Student: The target is the tRNA-splicing endonuclease subunit Sen34 from Curculionoidea, the weevil superfamily, possibly just one domain of it. Its sequence is: MIKLIFVHGNIFVYDIEDWSALRKAHRIVGNIIGSTSSIPSLPLKLMPEEALLLVEKELASIWENRNTASELPDPAANLEDSLLEAQQKEYRQLRKRQLLCLIDNIVEKRRSMGDHRSKEEILNDEINKSSTVTKENMIWPIFLKDPIQSLSAISTDLISSQTTTLRLVIFKDLWQRGYYITSGEKFGGHFLVYFGDPVTYHAIFIVKCVDSETTFSPTELISFGRLGVSVRKRAVLASIKNGKASYMTINWIDA
The starting design, a minibinder of 93 residues, is: MLDEEELKEKLKEIVAEMMEELKDLVDSEDPTLSDFLDVISYYEEEIEELIEESDDSINFVLEEELETPDFTISVEVEYHGGAKPIVITFKRK
How does this design sit on the target?

Tutor: Three parts of the binder do most of the work. Its last strand, V87 to R92, runs beside the target strand T249 to I253, and the backbones of I88, F90 and R92 hydrogen-bond to that strand. On the same strand, F90's side chain sits among the target's L221, I222, I250 and W252. Helix 2 brings L33 to V210, S212, F216 and L237, F36 to L221 and M248, and D38 into a salt bridge with the target's K241. The loop before that helix, D30 to T32, follows the target's E213 to F216, while V26 and F71 touch P218. All of this is computed, not measured: the structures are models, and each change in binding reflects how a structure prediction model scores that variant's interface.

Student: Could you say whether I88→V, in the last strand, is a favourable change for binding the target?

Tutor: No, it is predicted to be strongly unfavourable. I88 lies against the target's M248 and its backbone bonds to T249 and N251; V88 has no reliably modelled position. Valine is slightly smaller, so it may fill the space by M248 less well. The template stays the starting design.

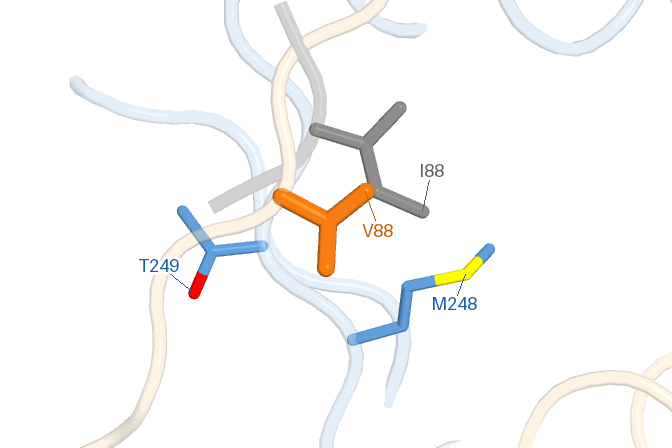
Close-up of I88→V, with the old side chain gray, the new one orange and the target's M248 and T249 blue. Here and below, any dashes link polar atoms that lie close in one sampled model; the text follows the consensus of the predictions, so the two can differ.

Student: Might the I86→V/T89→V variant be expected to bind the target more poorly? Both residues are near the end of the binder.

Tutor: Yes, much poorer binding is expected. Yet the direct contacts hardly change: V86 stays at the fringe of T249, and V89 still touches N251 and I253 as T89 does. Elsewhere, F71 loses P218 and F90 loses I222. The contacts don't explain why, and the two mutations can't be separated. The template is unchanged.

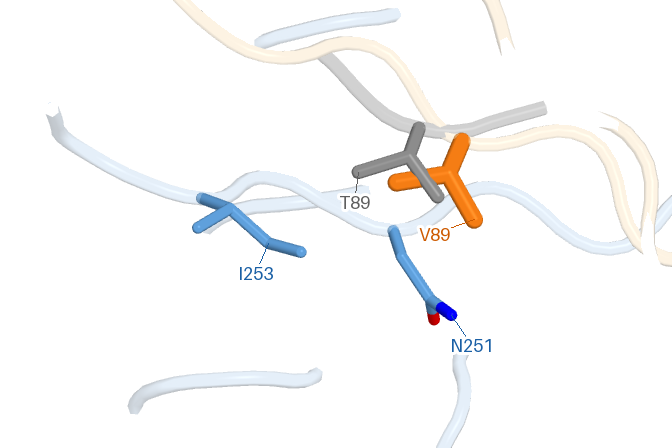
Close-up of T89→V, with the target's N251 and I253.

Student: How does P31→A/I88→V look for binding, pairing a loop mutation with one in the last strand?

Tutor: Poor: predicted binding deteriorates sharply. P31's backbone bonds to F216 in the template, and I88 has its contacts with M248, T249 and N251. Neither A31 nor V88 is placed with confidence. I88→V alone is already predicted to be very harmful, so this variant can't show what P31→A adds. The template stays put.

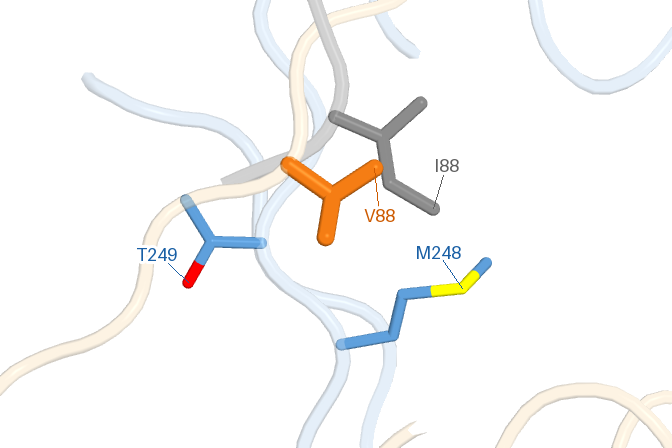
Close-up of I88→V in the variant that also carries P31→A, with the target's M248 and T249.

Student: Is D30→S/A83→I a favourable change? D30 is in the loop before helix 2, and A83 is in a loop with no lasting contact to the target.

Tutor: Yes, favourable: binding is predicted to improve. S30 still touches T215, and I83, like A83, makes no lasting contact. L33 gains M248, while F71 loses P218. Removing a negative charge near the target's D211 and E213 might help, but the mutations came together, so neither earns the credit. Both are carried forward in the new template.

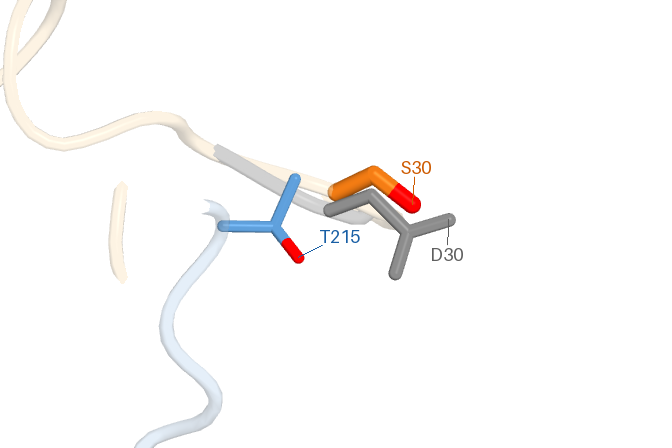
Close-up of D30→S, with the target's T215.

Student: On that new template, might I88→V be expected to bind the target more poorly?

Tutor: Yes, far poorer binding is expected. This time V88 is placed, and its backbone keeps its bonds to T249 and N251, but its contact with M248 is gone. L33 and L37 also lose M248, and F90 loses I250. That fits the idea that valine is too small here, even with the strand pairing intact. The template keeps I88.

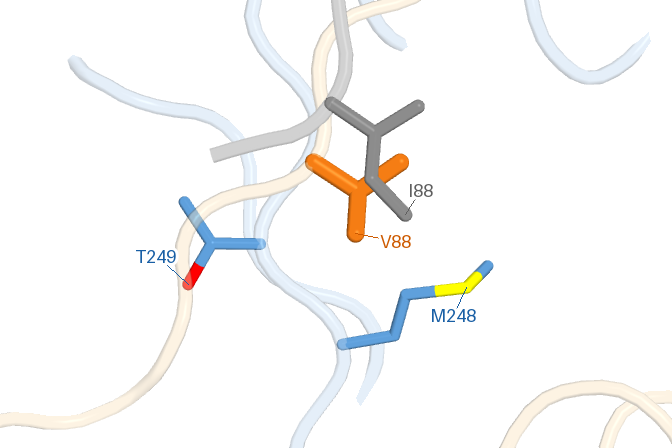
Close-up of I88→V on the template carrying S30 and I83, with the target's M248 and T249.

Student: How does P31→M look for binding, with the loop proline replaced on its own?

Tutor: Poor; predicted binding drops a long way. P31's backbone bonds to F216, whereas M31 has no dependable position in the model. Proline is unusually rigid, so a flexible methionine may hold this loop less firmly. P31 stays in the template.

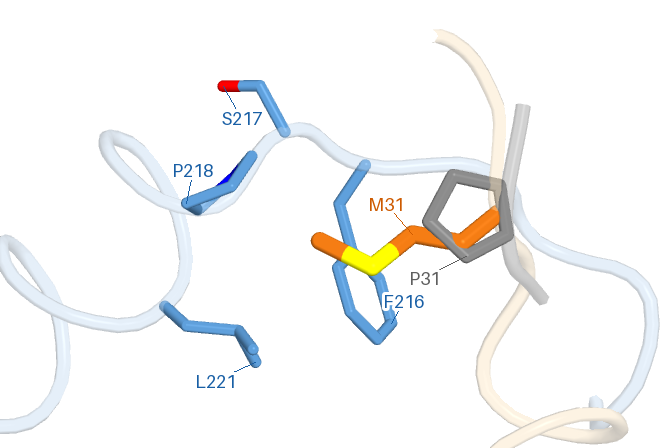
Close-up of P31→M, with the target's F216, S217, P218 and L221.

Student: Would R92→Y, just after the last strand, be a favourable change?

Tutor: No, it is predicted to be very unfavourable. R92 touches W252 and its backbone bonds to I253. Y92 keeps W252 and adds I222, but that backbone bond disappears and F90 loses L221. The extra aromatic contact apparently doesn't make up for the lost pairing. The template keeps R92.

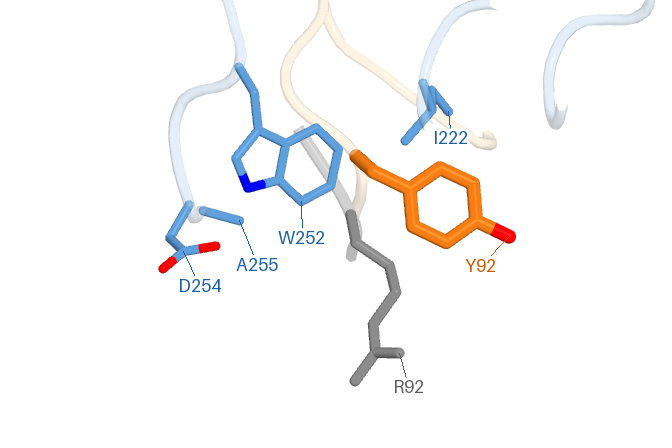
Close-up of R92→Y, with the target's I222, W252, D254 and A255.

Student: Might P85→I/V87→I be expected to bind more poorly? P85 is in the loop leading to the last strand, and V87 is in the strand.

Tutor: Yes, much poorer binding is expected. P85 only skims T249, while I85 reaches F195 and F205. I87 keeps V87's contacts with R234 and T249, and L37 loses M248. So new greasy contacts don't guarantee a better prediction. The contacts give no clear reason, and the mutations aren't separated. The template doesn't change.

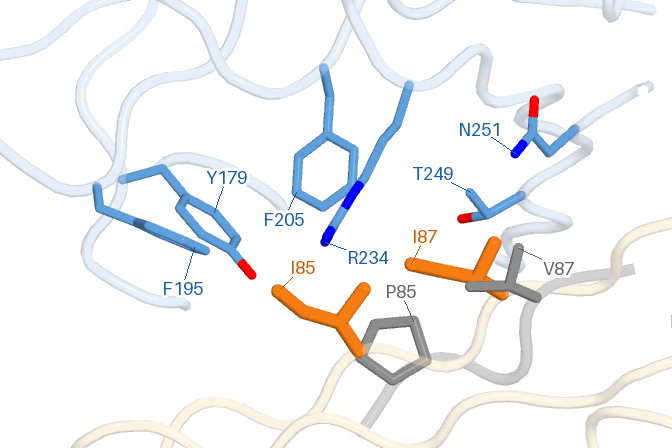
Close-up of P85→I and V87→I, with the target's Y179, F195, F205, R234, T249 and N251.

Student: How does P31→R/F90→Y look for binding?

Tutor: Poor, with a large predicted loss. R31 keeps the backbone bond to F216 and gains P218. Y90, though, is left at the edge of N251, W252 and I253, without F90's contacts with L221, I222 and I250 or its backbone bonds. Tyrosine's polar hydroxyl may suit that greasy pocket badly, though R31 could share the blame. Both original residues stay.

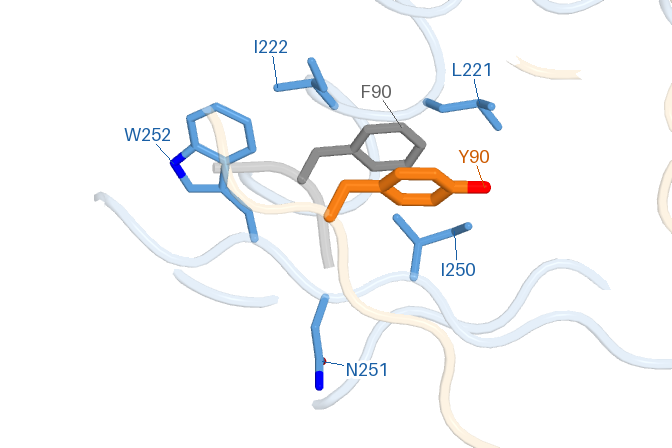
Close-up of F90→Y, with the target's L221, I222, I250, N251 and W252.

Student: Is L33→I, at the start of helix 2, a favourable change for binding?

Tutor: No, it is predicted to be strongly unfavourable. L33 touches V210, S212, F216, L237 and M248, and its backbone bonds to S212 and T214. I33 keeps only F216 and L237, and S34 loses its hydrogen bond to K241. Isoleucine is just as greasy, so its different shape is the likelier problem. L33 stays in the template.

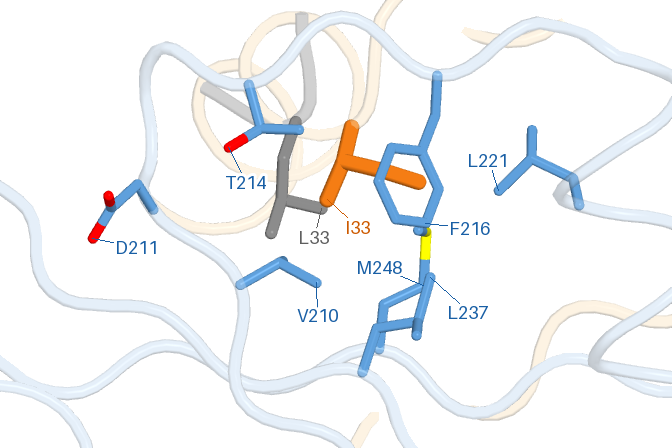
Close-up of L33→I, with the target's V210, D211, T214, F216, L221, L237 and M248.

Student: Might P31→D/K91→M be expected to bind the target more poorly?

Tutor: Yes, far poorer binding is expected. P31 has its backbone bond to F216 and K91 rests against I253; neither D31 nor M91 is confidently placed. An acid near the target's E213 may be unwelcome, but the variant can't say which mutation does the damage. The template is kept.

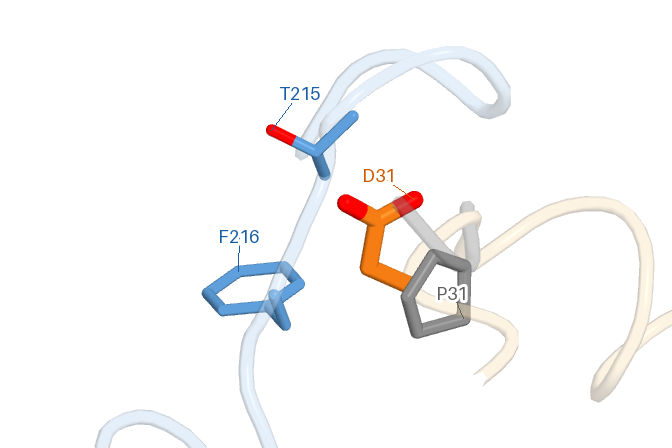
Close-up of P31→D, with the target's T215 and F216.

Student: How does F90→W look for binding, trading one aromatic ring for a larger one?

Tutor: Poor; predicted binding falls heavily. W90 keeps its backbone bonds to N251 and I253, but its side chain holds only I250, losing L221, I222 and W252. L33 also loses M248. Tryptophan is probably too bulky for the space phenylalanine fills. F90 remains.

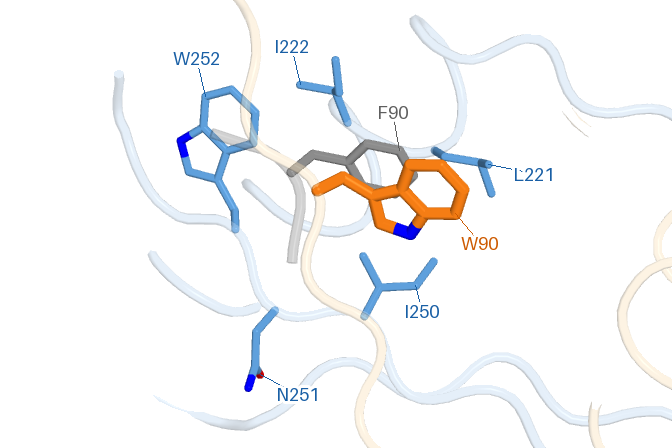
Close-up of F90→W, with the target's L221, I222, I250, N251 and W252.

Student: Would L33→F be a favourable change?

Tutor: No, unfavourable: binding is predicted to be worse, though less drastically than with L33→I. F33 keeps all of L33's contacts and adds A238 and S239, and F71 regains P218, but L37 loses M248. The larger ring may crowd its neighbours. The template still has L33.

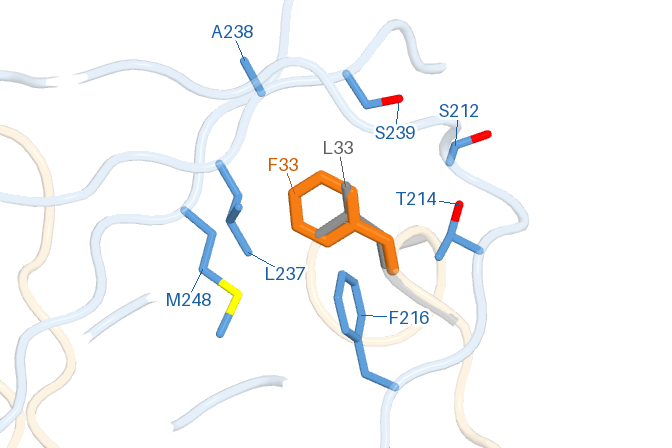
Close-up of L33→F, with the target's S212, T214, F216, L237, A238, S239 and M248.

Student: Might E76→A/V87→K be expected to bind more poorly? E76 is on strand 2, V87 on the last strand.

Tutor: Yes, much poorer binding is expected. E76 grazes R234, and V87 touches R234 and T249; neither replacement is placed reliably. Losing an acid and adding a lysine both make the surroundings of the target's positive R234 less welcoming, which may explain the drop, though not how it divides. The template is unchanged.

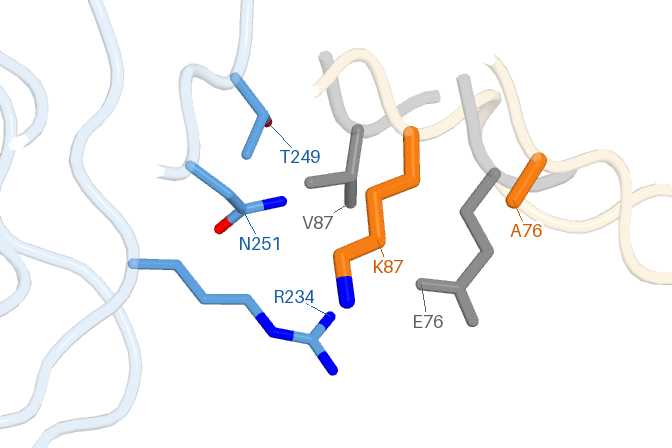
Close-up of E76→A and V87→K, with the target's R234, T249 and N251.

Student: How does V26→L look for binding, at the spot where helix 1 meets P218?

Tutor: Promising: binding is predicted to improve. L26 still touches P218, F71 regains P218, and R92 now reaches D254. Leucine's slightly larger greasy side chain may cover P218 better. This mutation stands alone, so the gain is its own. The template now carries L26, S30 and I83.

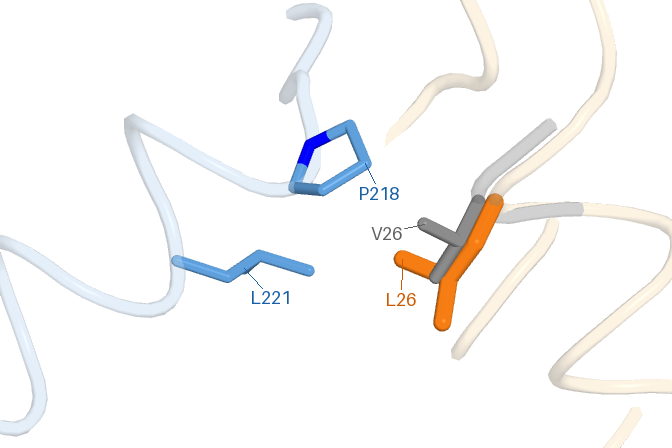
Close-up of V26→L, with the target's P218 and L221.

Student: Is K12→Q, on helix 1, a favourable change?

Tutor: Neutral, neither favourable nor harmful by prediction. Neither K12 nor Q12 makes a lasting contact with the target, which fits the lack of effect. The template keeps K12.

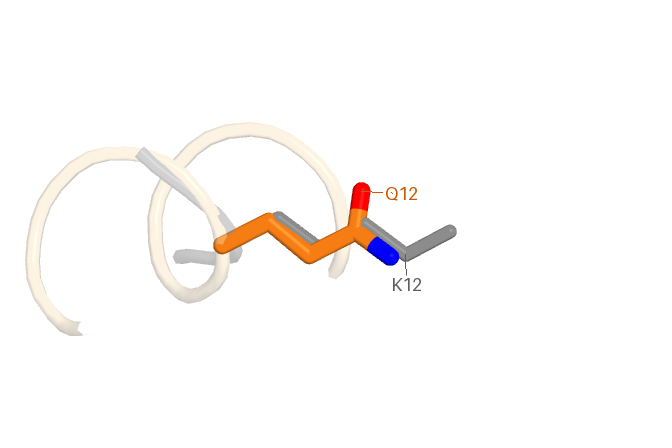
Close-up of K12→Q, with no target residue close enough to be drawn.

Student: Might F90→M/K91→A be expected to bind the target more poorly?

Tutor: Yes, poorer binding is expected. M90 keeps its backbone bonds but, of F90's side-chain contacts, only L221. A91 just grazes I253, and R92 loses its backbone bond to I253 and its salt bridge with D254. Methionine lacks the aromatic ring that suits this pocket, but K91→A may contribute too. The template stands.

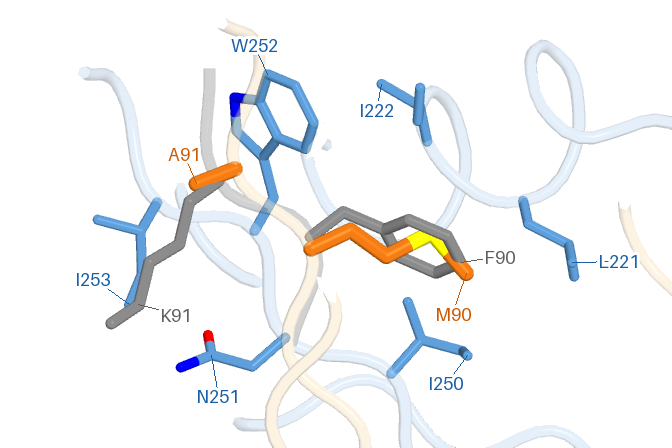
Close-up of F90→M and K91→A, with the target's L221, I222, I250, N251, W252 and I253.

Student: Which design is best overall, then?

Tutor: The template with V26→L, D30→S and A83→I, which is predicted to bind far better than the starting design. Its sequence is: MLDEEELKEKLKEIVAEMMEELKDLLDSESPTLSDFLDVISYYEEEIEELIEESDDSINFVLEEELETPDFTISVEVEYHGGIKPIVITFKRK

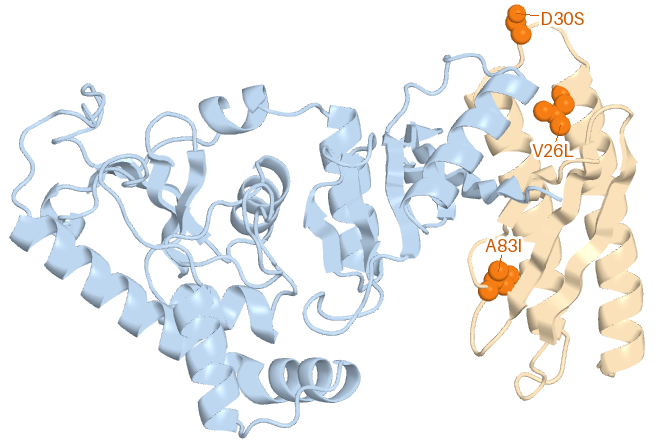
The whole final complex, target pale blue and binder pale orange, with the changed side chains L26, S30 and I83 as orange spheres.

Student: What does this target want from a binder?

Tutor: The predictions favor a strand that pairs with T249 to I253 and carries well-fitted greasy side chains. Position 90 wants phenylalanine: tryptophan alone does badly, and tyrosine and methionine do badly in company. Position 88 wants isoleucine, since valine fails each time, even with its backbone bonds kept. Position 33 wants leucine; isoleucine and phenylalanine are both worse. Position 26, facing P218, favors leucine over valine.

Keep P31 in the loop, as methionine alone is very harmful; alanine, arginine and aspartate also fail, but only beside other mutations. Keep R92, which pairs with I253 and, in the final model, forms a salt bridge with D254. Serine at 30 is acceptable and perhaps helpful, though its gain is shared with I83.

Evidence at 85, 86, 87, 89 and 91 is weaker, because those mutations were only tried in pairs. F36, L37, I40 and the D38 salt bridge with K241 are untested, but their contacts argue for keeping them. Above all, avoid judging a mutation by new contacts alone: several variants gain some and are still predicted to bind worse.